User: What surface does this nanobody cover on its target, a bacterial HicA family toxin from a type II toxin-antitoxin system?

Target: MPTFGAINRRDLIYYLKQLGFEGPYSGKRHQFMIKDELRLIIPNPHEGDISKSLLSKILRQAQVSKDDWEAL

Starting nanobody: QVQLQESGGGLVQPGGSLRLSCAASGFIPGLIEESWVRQAPGEGREWVSSIDVADGSTWYADSVKGRFTIARDNVKNTLYLLMDSLKSDDTAVYYCAKLFKLEDLSEKIYWGQGTQVTVSS

Model: It covers a patch of strands and loops. Binder Trp47 lies against target Tyr25, Phe32 and Ile34, while binder Glu33, Leu99 and Glu107 gather around target Arg39. All structures and binding effects here are computed, not measured. Each variant is compared with the parent, the best design so far.

User: What does Glu107 to Tyr do in CDR3?

Model: Predicted affinity decreases. Glutamate forms a salt bridge and a backbone hydrogen bond with target Arg39. The variant cannot be placed reliably, so losing the charge pair is only a plausible cause.

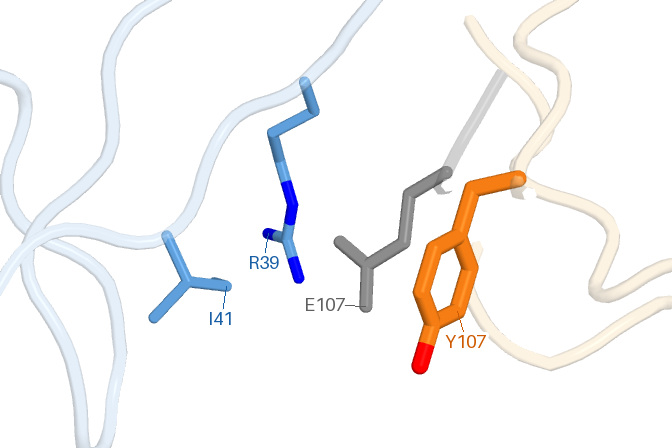
Glu107 to Tyr is overlaid on the parent's pose, with the old side chain gray, the new one orange, and target Arg39 and Ile41 blue. These views use one predicted model apiece and draw its polar contacts as dashes; the text goes by what most predictions agree on, which may be fewer bonds.

User: And its neighbor, Lys108 to Thr?

Model: This variant ranks worse. Lysine rests against target Glu37, which a short, neutral threonine may suit less well, though the new pose is uncertain.

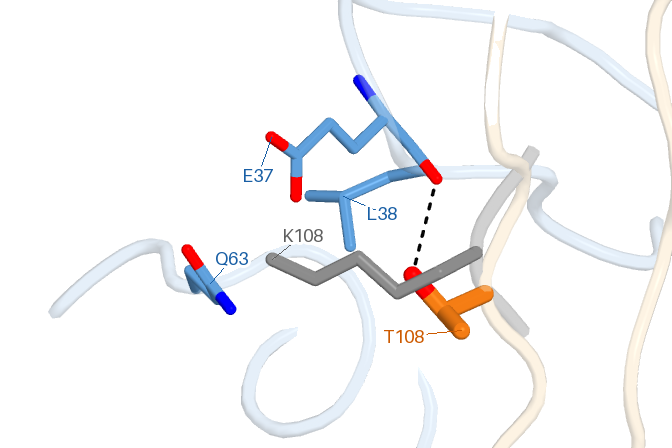
Lys108 to Thr is shown with target Glu37, Leu38 and Gln63.

User: What about Lys108 to Arg?

Model: Predicted affinity is about the same. Packing shifts from target Glu37 to Leu38, and binder Ser57 stops packing against target Lys28. Keeping a long, positive side chain may be enough.

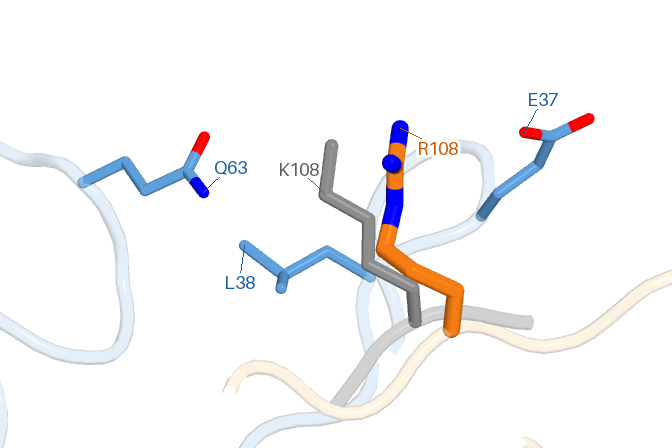
Lys108 to Arg is shown with target Glu37, Leu38 and Gln63.

User: How does Leu105 to Ser fare, also in CDR3?

Model: It ranks level with the parent. Neither side chain touches the target consistently in this pose, and added packing between binder Glu107 and target Arg39 brings no evident benefit.

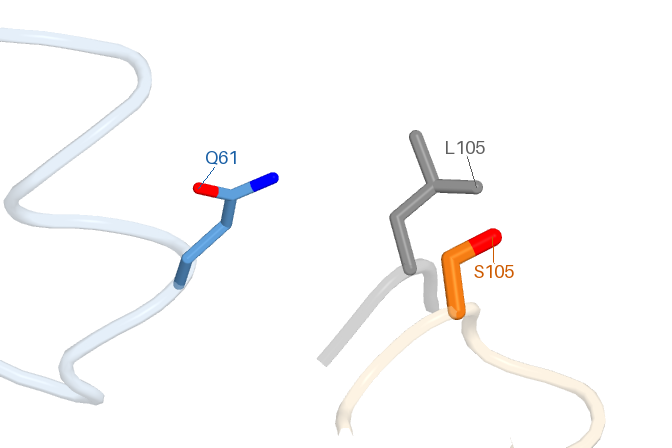
Leu105 to Ser appears near target Gln61.

User: And Leu105 to Tyr?

Model: Expected affinity holds steady. Tyrosine finds no lasting partner either, and binder Glu107 again settles against target Arg39.

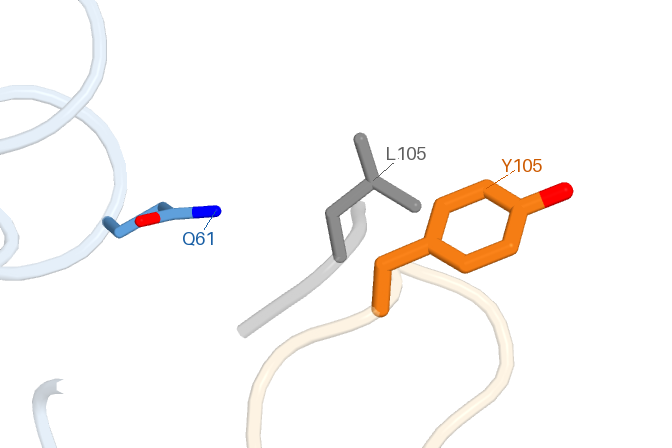
Leu105 to Tyr appears near target Gln61.

User: What happens with Gly30 to Asn in CDR1?

Model: Predicted affinity increases greatly, and this variant becomes the parent. The contacts do not explain why, since neither residue engages the target steadily. Binder Glu107 gains packing against target Arg39, but it does so in both Leu105 variants without benefit. Replacing a flexible glycine might restrain the loop.

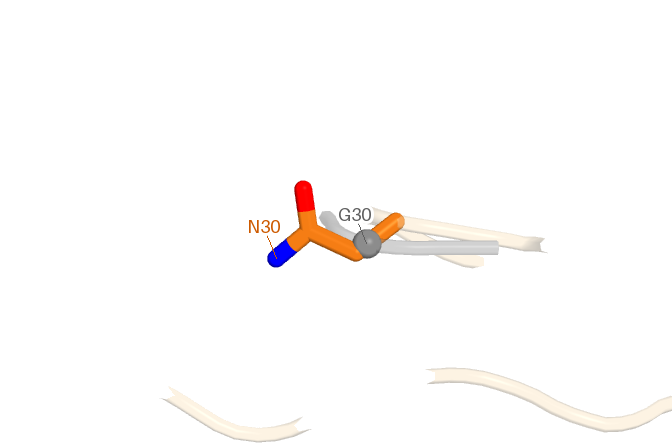
Gly30 to Asn has no target residue close enough to draw.

User: And Asp104 to Glu in CDR3?

Model: This substitution is predicted to strengthen binding, so the parent now carries both Asn30 and Glu104. Aspartate has no stable contact, whereas glutamate forms a salt bridge with Lys57 in a target helix, probably because its extra methylene extends its reach. Binder Glu103 also pairs with target Arg60. In the framework, Arg45 gains a backbone hydrogen bond to target Tyr25 and Trp47 meets target Arg39, while CDR3's Lys108 leaves target Leu38.

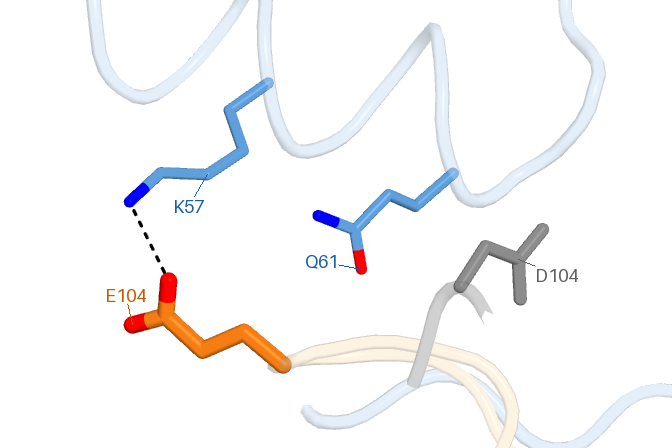
Asp104 to Glu is shown with target Lys57 and Gln61, the old binder overlaid on the new pose.

User: What does Leu105 to His do on this parent?

Model: The ranking is essentially unchanged. Leu105 now nestles against target Ile41, Lys57 and Ile58, with backbone hydrogen bonds to Ile41 and Gln61. Histidine keeps those bonds and the Ile41 packing, which apparently suffices. Binder Asp52 also loses its salt bridge to target Arg29.

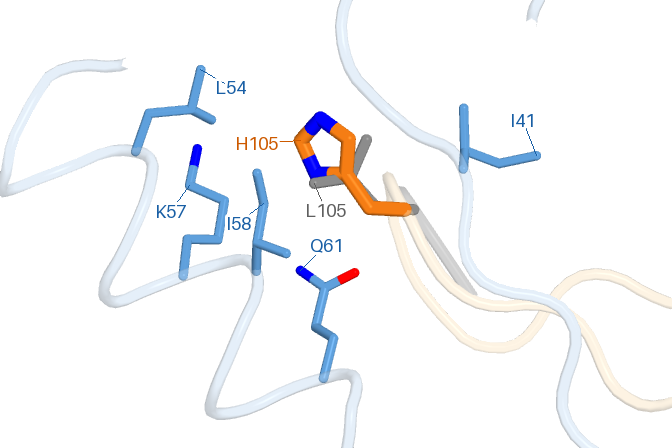
Leu105 to His sits among target Ile41, Leu54, Lys57, Ile58 and Gln61.

User: How about Glu33 to Gln in CDR1?

Model: It is expected to reduce affinity sharply. Glutamine is similar in size but uncharged, and the salt bridge to target Arg39 dwindles to a glancing contact. Binder Arg45 loses its links to target Glu22 and Tyr25, and binder Trp47 leaves target Phe32, though binder Asp52 gains a salt bridge to target Lys28. The charge at position 33 seems to anchor the wider interface.

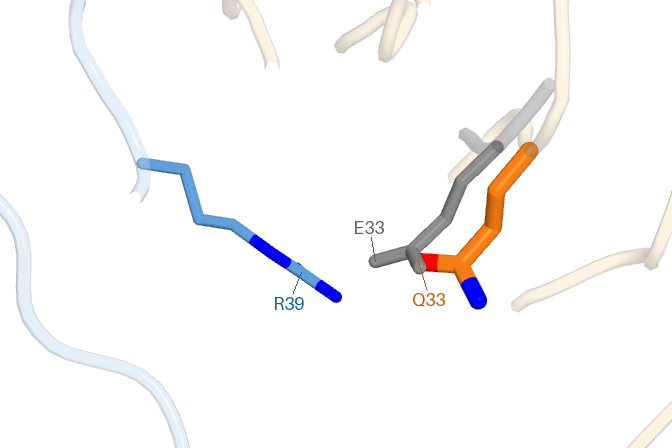
Glu33 to Gln is drawn beside target Arg39.

User: And Leu105 to Phe?

Model: Predicted binding stays much the same. The ring keeps leucine's contacts and adds packing against target Pro43, Leu54 and Gln61, so touching more residues need not improve a design.

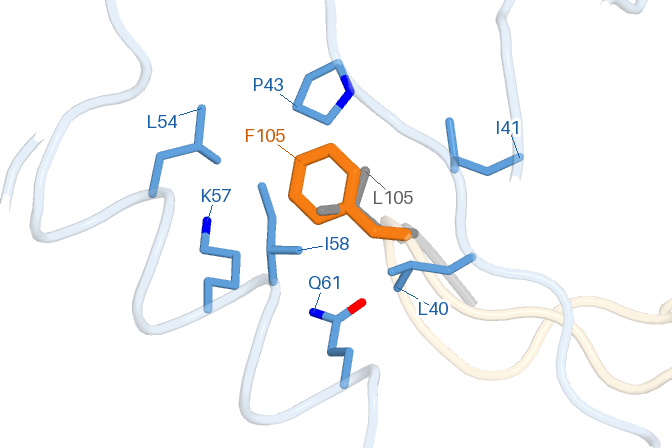
Leu105 to Phe sits among target Leu40, Ile41, Pro43, Leu54, Lys57, Ile58 and Gln61.

User: What does Asp52 to Ser do in CDR2?

Model: It ranks alongside the parent. The salt bridge to target Arg29 disappears with nothing replacing it, suggesting that this pairing with a loop contributes little.

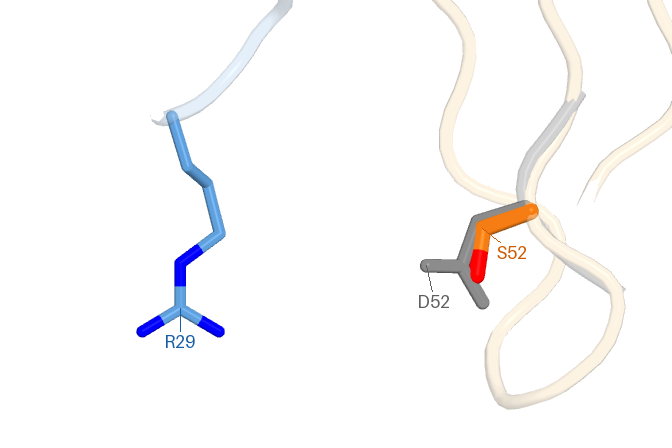
Asp52 to Ser is drawn beside target Arg29.

User: And Asp55 to Tyr, in the same CDR?

Model: No real change in affinity is expected. Aspartate only grazes target Lys28 and Arg29, and tyrosine makes no persistent contact, so there seems little to lose.

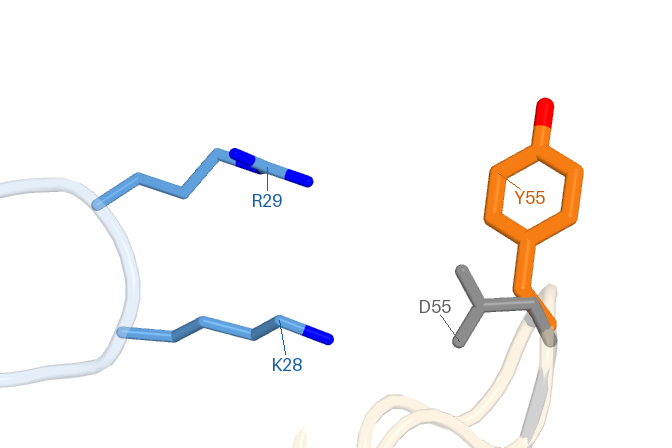
Asp55 to Tyr appears with target Lys28 and Arg29.

User: How does Leu105 to Ser fare on the current parent?

Model: Here it is predicted to weaken binding. Serine keeps the backbone hydrogen bonds but gives up the packing against target Ile41, Lys57 and Ile58, and binder Glu104 loses its salt bridge to that lysine. The same substitution is neutral in the starting design, probably because leucine has no steady packing to lose there.

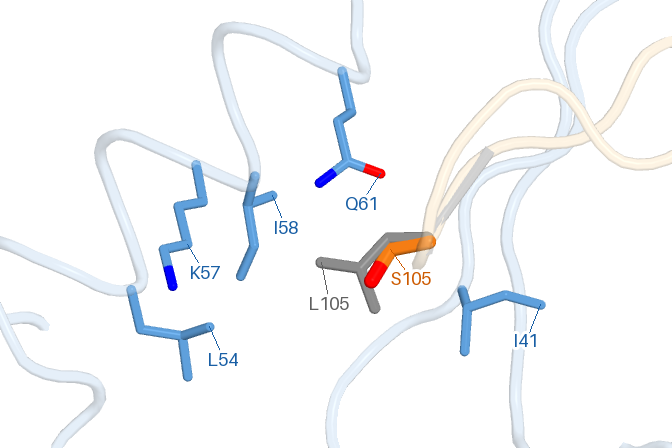
Leu105 to Ser sits among target Ile41, Leu54, Lys57, Ile58 and Gln61.

User: What about Leu99 to Asn in CDR3?

Model: Predicted affinity decreases. Leucine lies against target Arg39, which the polar asparagine hardly reaches. Binder Arg45, Trp47 and Asp52 also lose contacts with target Tyr25, Arg39 and Arg29, respectively. A nonpolar neighbor may help hold Arg39 in place.

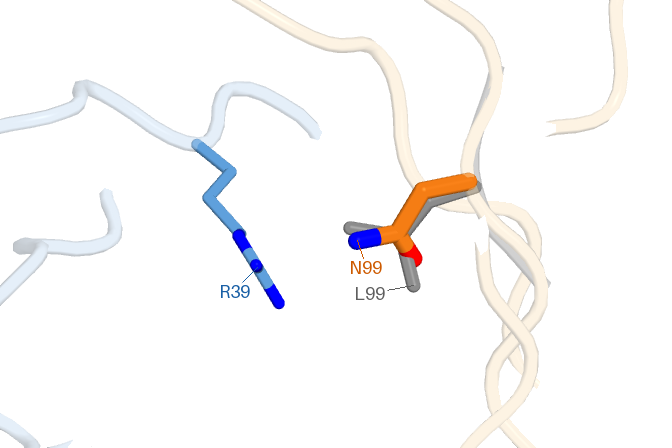
Leu99 to Asn is drawn beside target Arg39.

User: And Leu105 to Arg?

Model: This variant ranks far worse. Leucine's packing and backbone bonds give way to a faint contact with target Gln61. Binder Arg45, Trp47 and Glu103 lose their links to target Tyr25, Arg39 and Arg60, respectively, and new contacts from binder Ser106 to target Gln61 and binder Lys108 to target Leu38 do not compensate. A positive charge probably fits poorly between the target's isoleucines and Lys57.

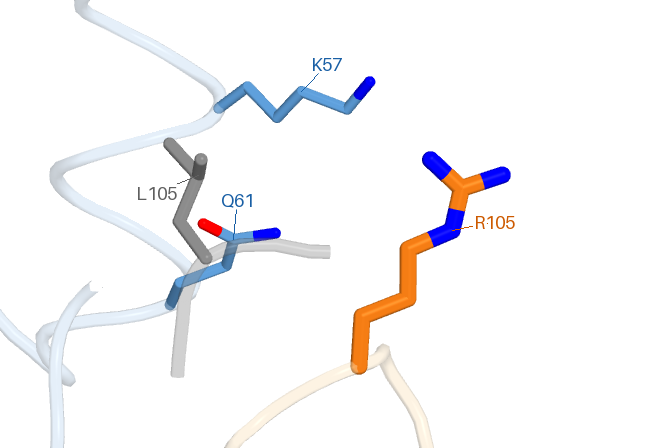
Leu105 to Arg is shown with target Lys57 and Gln61, the old binder overlaid on the new pose.

User: What does Lys108 to Arg do on this parent?

Model: Predicted affinity is little altered. Arginine keeps the packing against target Glu37 without the salt bridge that lysine now makes, so that bridge appears dispensable.

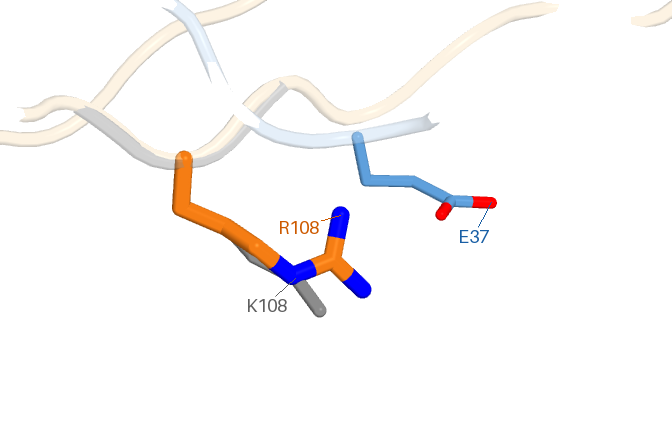
Lys108 to Arg appears beside target Glu37.

User: And Leu105 to Tyr on this parent?

Model: It ranks about the same. Tyrosine retains the backbone bonds and trades packing against target Ile58 for Pro43, Leu54 and Gln61. Like phenylalanine, it seems an adequate replacement for leucine.

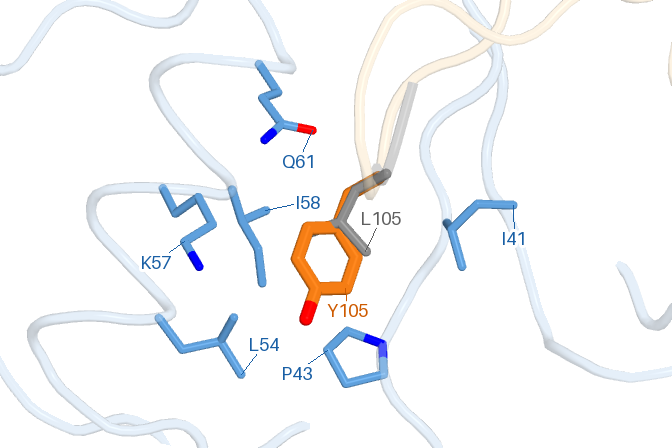
Leu105 to Tyr sits among target Ile41, Pro43, Leu54, Lys57, Ile58 and Gln61.

User: What about Leu105 to Asp?

Model: It is expected to reduce affinity. Aspartate merely brushes target Gln61, losing leucine's packing and backbone bonds, and binder Arg45, Trp47 and Glu103 lose the same contacts as with arginine. This partly nonpolar site appears to disfavor either charge.

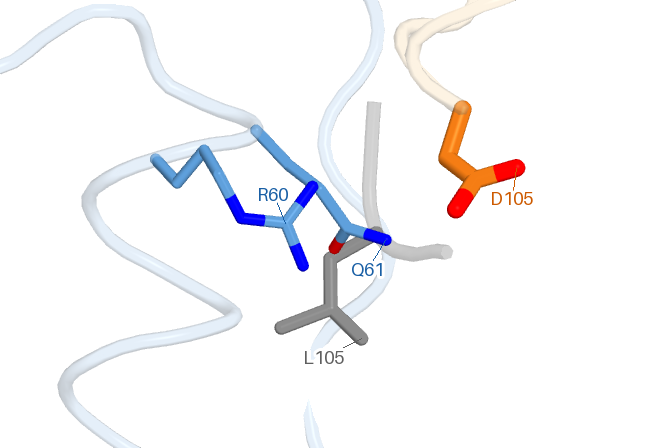
Leu105 to Asp is shown with target Arg60 and Gln61, the old binder overlaid on the new pose.

User: Which design ranks best overall?

Model: The one combining Gly30 to Asn and Asp104 to Glu. It ranks far better than the start, and its interface is predicted with confidence.

Its sequence is: QVQLQESGGGLVQPGGSLRLSCAASGFIPNLIEESWVRQAPGEGREWVSSIDVADGSTWYADSVKGRFTIARDNVKNTLYLLMDSLKSDDTAVYYCAKLFKLEELSEKIYWGQGTQVTVSS

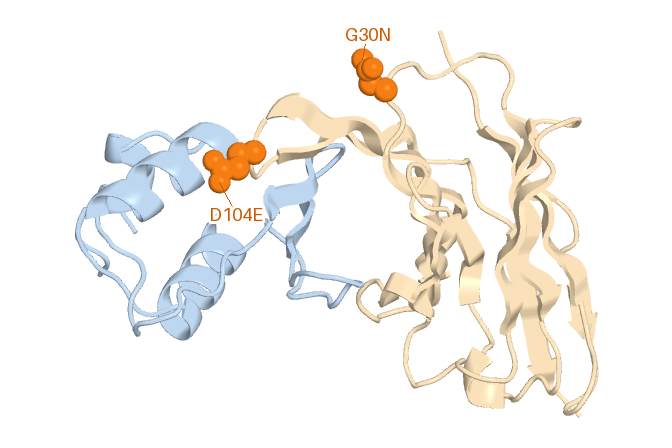
The final complex shows the target in pale blue and the binder in pale orange, with Asn30 and Glu104 as orange spheres.

User: What does this target want from a binder?

Model: The predictions favor surrounding target Arg39 with acidic side chains at binder positions 33 and 107 and a nonpolar one at 99. CDR3 pairs its backbone with target Glu37, Arg39 and Ile41, while binder Trp47, Trp59, Ile109 and Trp111 supply packing that no variant tests directly.

Toward the target helix, they favor glutamate at binder position 104, long enough to reach target Lys57, and leucine or an aromatic ring at 105. Asparagine is preferred to glycine at binder position 30 for reasons the contacts leave open. Lysine or arginine serves at 108, and positions 52 and 55 tolerate the substitutions tried.

The changes to avoid in the binder are removing the charge at 33 or 107, placing a short polar residue at 99 or 108, and making 105 small or charged once it packs against the target.